Tuning a minibinder against a transglutaminase-like protein

The target is a transglutaminase-like domain-containing protein, and the sequence here may be just one domain of it. Its binding site is made mostly of loops and some helical segments, with hydrophobic side chains, several arginines and accessible backbone groups.

Target sequence: MMTPARIRRAVRAAPAADPTTAPTRILDHDHPDVRRFLRSIDREAGPRERDPQEYLRAAHRRIRDAIRPVYSMADTRSVSGTLRRGRGSCSQRFAVLEAAARARGIPTRSRGLVMDGEFWYPRFPMLRRAVPRFVLLAWPELRLDGEWVSVTRALAGPGRADAGPSFGNAGAETLFDAVGRGAADWRAAGVQGCACDDAAFARFVRRDLGTHSSRDELFARYGQNLPGPVRLAVEPLFGRWSAGATSR

Starting binder, 64 residues in three helices: SEEEEEIREALKVIVMHIVLDLGVDLKNKKEMRAYLKKNGINVTDEQLDFAFEIYQEVKKQFGQ

Binder helix 1 supplies most of the interface, meeting target residues 71–73, 129–133 and a hydrophobic stretch that includes Val234, Phe238 and Trp241. Helix 2 also meets Trp241, while helix 3 lies against the target's Tyr71, Phe124, Leu127 and Arg129. All structures and binding effects here are computed, and none has been checked by experiment. Each mutant is made from the best design so far, which I call the parent, and is compared with it.

1. Phe62→Ala is predicted to bind more loosely than the parent. On binder helix 3, Phe62 rests against two target aromatics, Tyr71 and Phe124. A methyl group cannot cover the same surface, which is the likely cost, although the mutant has no reliable modelled pose to confirm this. Phe62 stays.

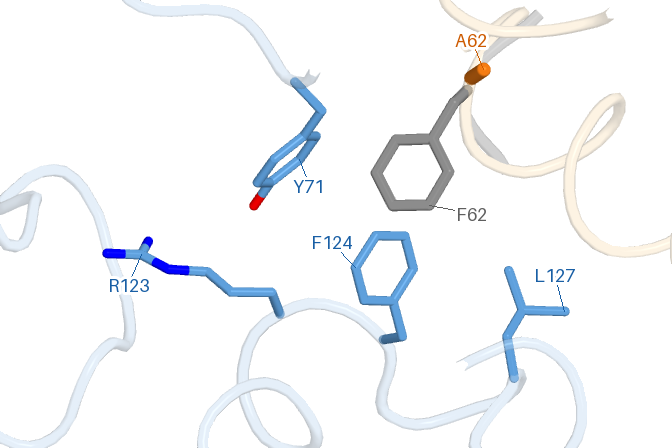
Phe62→Ala near target Tyr71, Phe124 and Leu127, with the old side chain gray, the new one orange and target residues blue. Only one of the repeated predictions is pictured each time, with dashes for its possible hydrogen bonds; the text follows the consensus of the predictions, so the two can differ.

2. Relative to the parent, Glu9→Phe greatly weakens the predicted association. Glu9, on helix 1, lies against target Arg133 and hydrogen-bonds to its backbone. The mutant cannot be placed with confidence, but a phenyl ring cannot make that bond and also gives up a negative charge beside an arginine. Glu9 is kept.

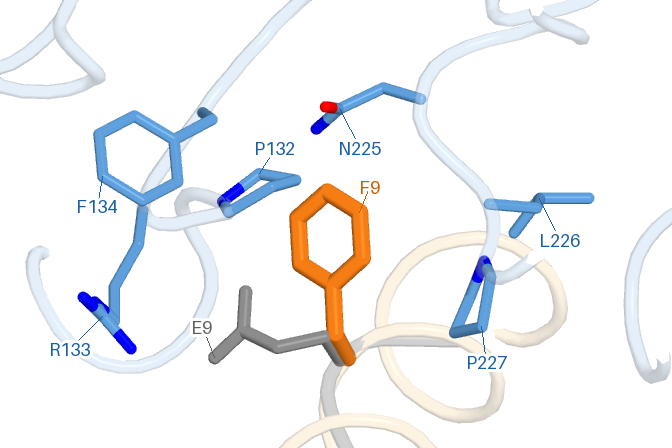
Glu9→Phe laid onto the parent's pose, near target Pro132, Arg133 and Phe134.

3. With Gln61→His, binding is expected to improve. Both side chains touch target Leu127 from the end of helix 3, and binder Glu57 loses its own contact with that leucine. A flat imidazole may sit against it better than a flexible amide does, but the contacts alone do not explain the gain. This mutant becomes the parent.

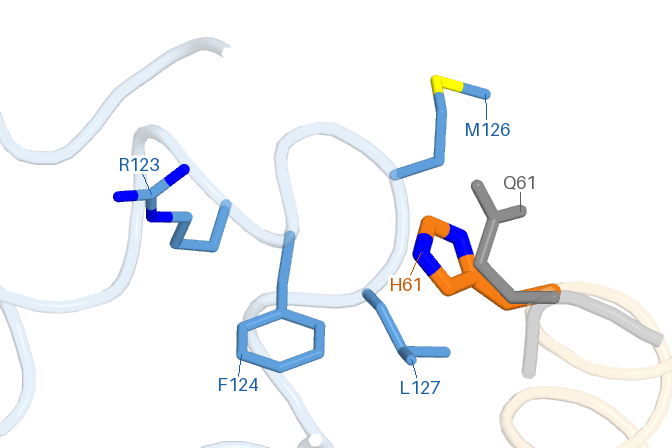
Gln61→His near target Phe124, Met126 and Leu127.

4. When Glu2→Asp is introduced, predicted binding is essentially unchanged. Neither acid, at the start of helix 1, keeps a lasting contact with the target, so length probably matters little here. Elsewhere, binder Ala10 picks up target Val230 and binder Ile14 lets go of target Phe238. The mutation is not carried forward.

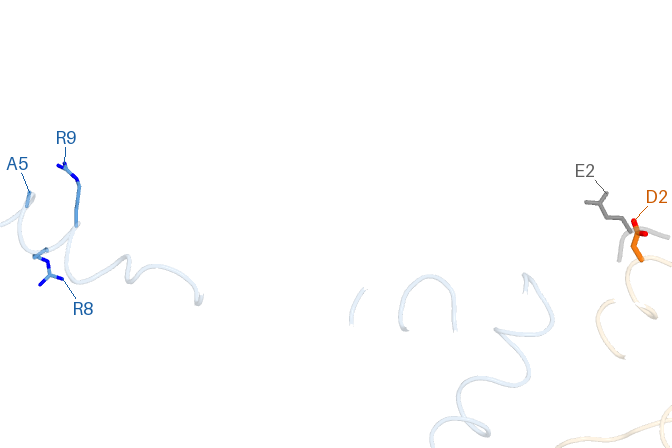
Glu2→Asp with target Ala5, Arg8 and Arg9.

5. Should the binder carry His17→Tyr, its affinity is predicted to hold about steady. The helix 1 histidine touches target Met73 and Trp241, whereas tyrosine keeps Met73 and trades Trp241 for Ala74 and Phe238. Binder Lys12 also gains packing against target Arg129, while binder Ile14 loses Phe238. These exchanges seem to cancel out, and His17 stays.

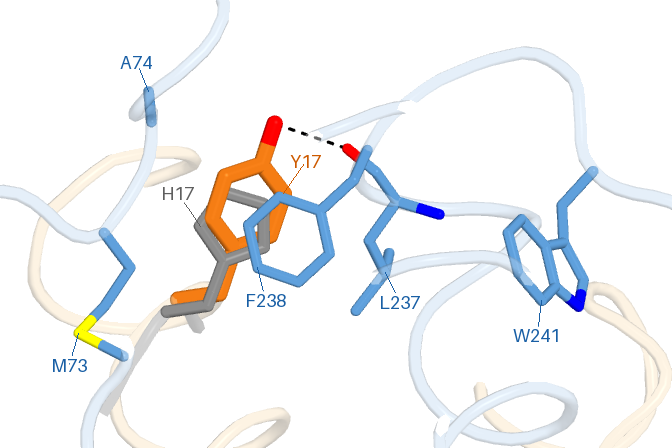
His17→Tyr among target Met73, Ala74, Phe238 and Trp241.

6. Here Phe62→Arg lowers predicted binding. The packing against target Tyr71 and Phe124 disappears, and arginine finds no stable partner, although binder Glu57 regains target Leu127. A large side chain is apparently not enough, and a flexible, charged one seems poorly matched to this aromatic patch. The parent is unchanged.

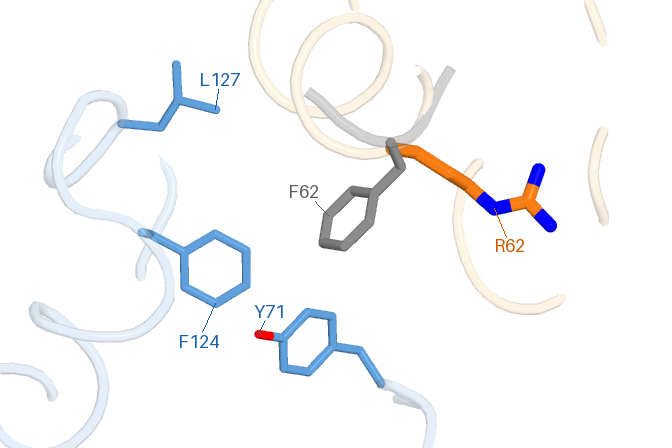
Phe62→Arg beside target Tyr71, Phe124 and Leu127.

7. Lys12→Gln gives a binder predicted to be far looser than the parent. From helix 1, lysine hydrogen-bonds to the backbone of target Arg129 and Val131 and leans on Ala130. Glutamine keeps only the Arg129 bond, and a new contact between binder Glu9 and target Pro132 does not compensate. Lysine's reach and charged amine probably let it bridge two backbone carbonyls. It is retained.

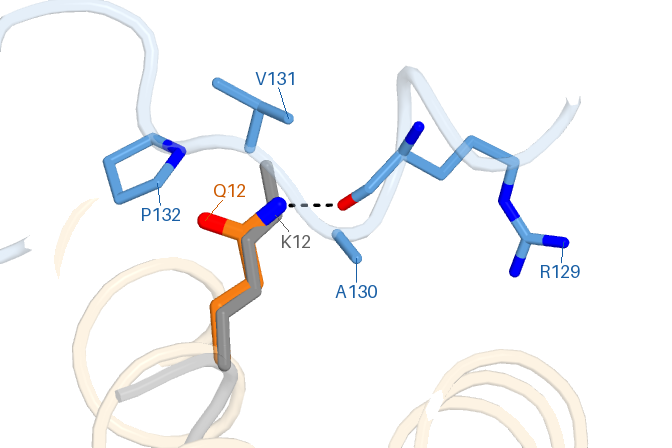
Lys12→Gln beside target Arg129, Ala130, Val131 and Pro132.

8. Compared with the parent, Leu20→Val strengthens the modelled association. Leucine, on helix 1, sits against target Tyr71 and Met73, while valine only grazes those residues and Ser72. Binder Val13 gains target Asn225, and binder Glu5 loses a salt bridge to target Arg133. The smaller residue may let the helix settle better, but the contacts give no clear reason. Val20 joins His61 in the parent.

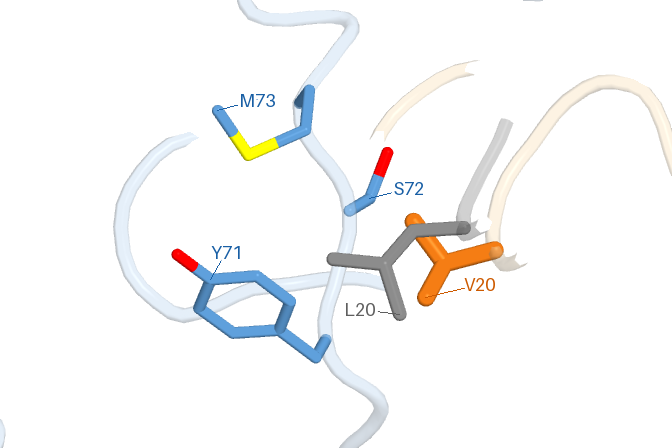
Leu20→Val beside target Tyr71, Ser72 and Met73.

9. With Phe62→Asn, binding is expected to suffer. The small polar amide holds neither Tyr71 nor Phe124 of the target, and an added contact between binder Val13 and target Pro132 does not make up for that. Alanine, arginine and asparagine all fall short, which suggests that this spot favors a large hydrophobic side chain. Phe62 remains.

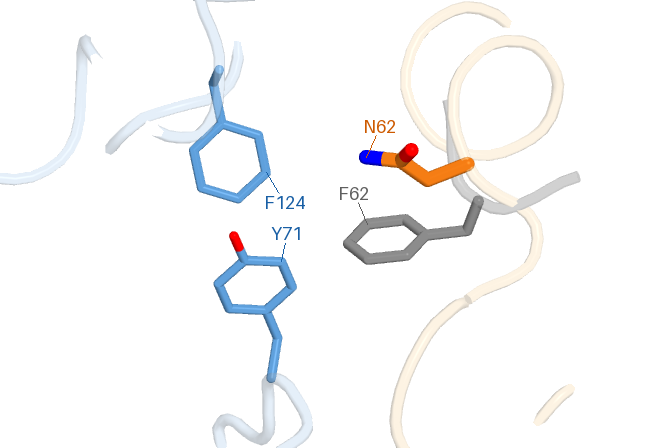
Phe62→Asn with target Tyr71 and Phe124.

10. Putting Glu53→Ile into the parent leaves computed binding much as it is. The helix 3 glutamate forms a salt bridge with target Arg129, which isoleucine merely brushes. That bridge appears dispensable, perhaps because binder Glu57 can pair with the same arginine. The parent keeps Glu53.

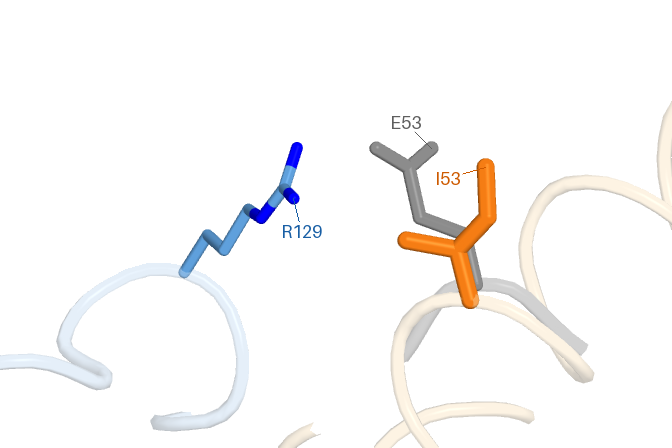
Glu53→Ile next to target Arg129.

11. If the binder carries Glu5→Asp, its predicted affinity stays about level. In this parent, Glu5 on helix 1 makes only glancing contact with target Arg133, and the shorter aspartate makes no persistent contact. There seems to be little to lose, and the mutation is not adopted.

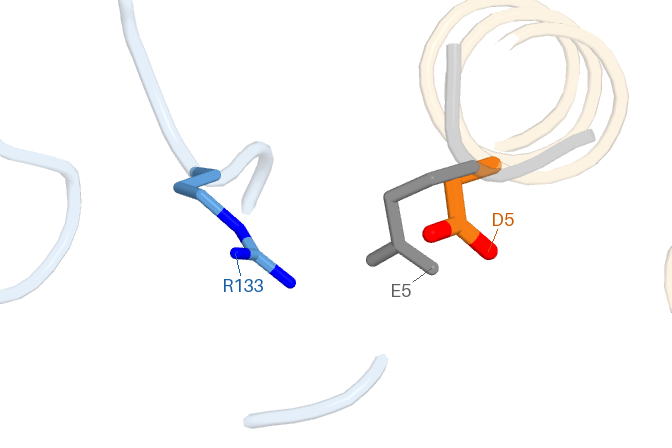
Glu5→Asp near target Arg133.

12. Here Asp21→Phe sharply lowers predicted binding. Near the end of helix 1, aspartate nestles against target Ser72 and hydrogen-bonds both to that residue and to the backbone of Met73. Phenylalanine can make neither bond and may crowd the loop, though the mutant's pose is too uncertain to show this. Asp21 stays.

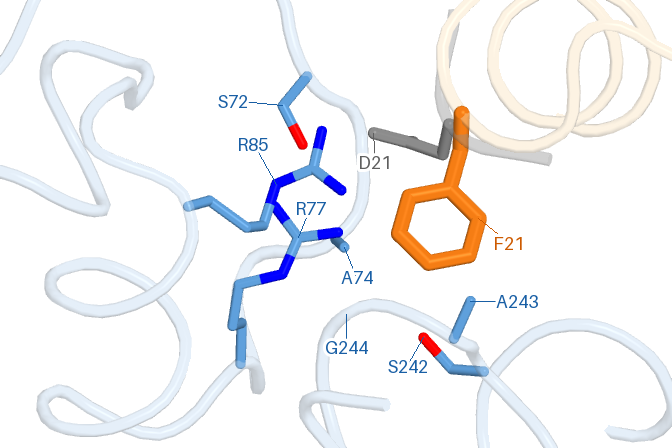
Asp21→Phe laid onto the parent's pose, near target Ser72, Ala74 and Arg77.

13. Glu6→Asp is predicted to bind on par with the parent. Shortening this helix 1 side chain removes its contact with target Val230, and binder Val13 loses target Asn225. Neither contact seems to count for much, which is plausible for an acid resting on a hydrophobic residue. Glu6 is kept.

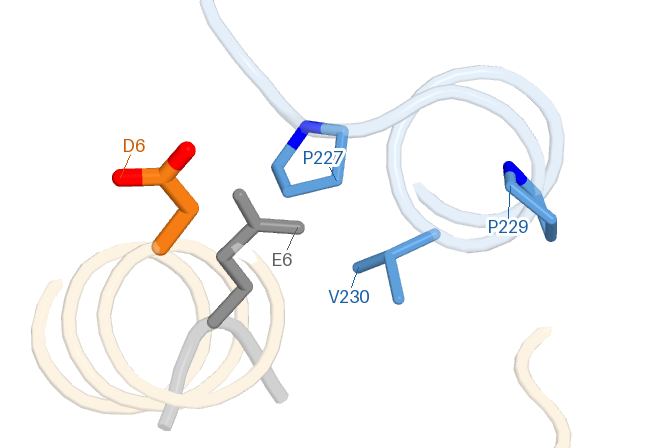
Glu6→Asp near target Pro227, Pro229 and Val230.

14. Relative to the parent, Ala10→Leu weakens the computed association. The helix 1 alanine touches target Val234, and leucine adds Val230, but the binder shifts position. Binder Val13 loses target Leu226, while binder Glu5 regains its salt bridge to target Arg133. The branched side chain may fit only by disturbing the packing nearby. The parent stands.

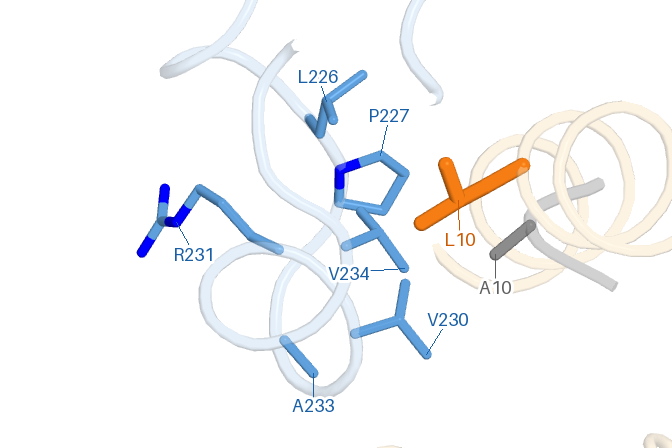
Ala10→Leu among target Leu226, Val230 and Val234.

15. With Ala10→His, binding is expected to improve. Histidine keeps target Val234 and also reaches Leu226 and Phe238. The salt bridge from binder Glu5 to target Arg133 returns, but it does so with leucine too, so it is unlikely to explain the difference. Shape is the likelier reason, with a flat ring fitting where a branched chain does not. This mutation is kept.

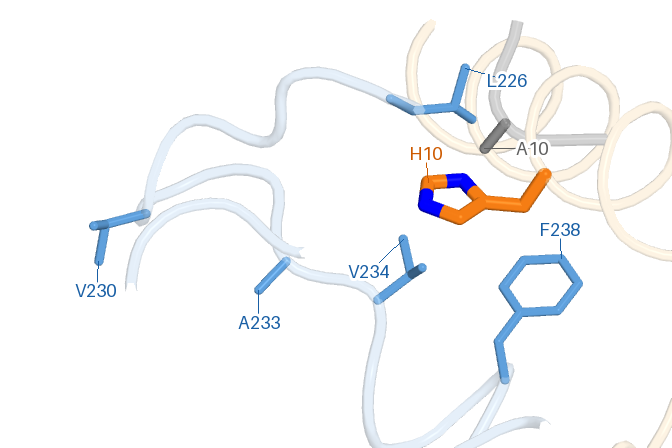
Ala10→His among target Leu226, Val234 and Phe238.

The best design overall is Ala10→His + Leu20→Val + Gln61→His. It has a confidently modelled interface and is predicted to bind far better than the starting binder.

Final sequence: SEEEEEIREHLKVIVMHIVVDLGVDLKNKKEMRAYLKKNGINVTDEQLDFAFEIYQEVKKHFGQ

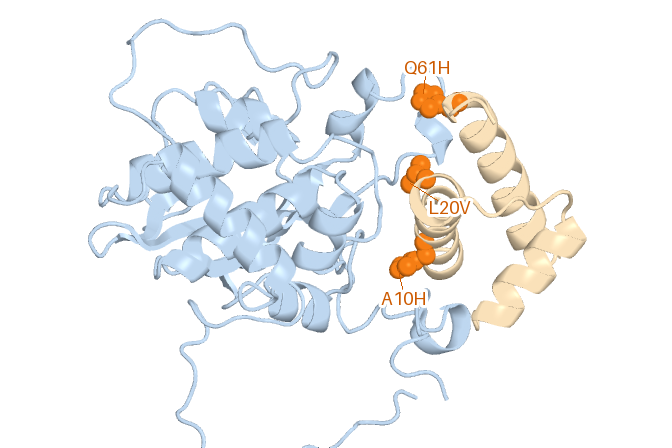
The whole final complex, with the target pale blue, the binder pale orange and the side chains that differ from the start as orange spheres.

For this target, the predictions favor three polar anchors on binder helix 1, all of which engage target backbone. Glu9 bonds to Arg133, Lys12 bridges Arg129 and Val131, and Asp21 holds Ser72 and Met73. The largest predicted losses come from turning either acid into phenylalanine or the lysine into glutamine, so avoid sacrificing those hydrogen bonds.

Around the anchors, the models favor rings that suit the local shape: histidine at binder position 10 against target Leu226, Val234 and Phe238, histidine at 61 against Phe124 and Leu127, and phenylalanine at 62 against Tyr71 and Phe124. They disfavor leucine at 10 and small or polar replacements at 62, and they prefer compact valine to leucine at 20. Target Trp241 is surrounded by binder Ile14, His17, Ile18, Leu22, Tyr35, Asn39 and Ile41, a cluster that looks worth preserving, although only position 17 is varied here and it tolerates tyrosine. By contrast, shortening the acids at binder positions 2, 5 and 6, or giving up the salt bridge at 53, makes little predicted difference.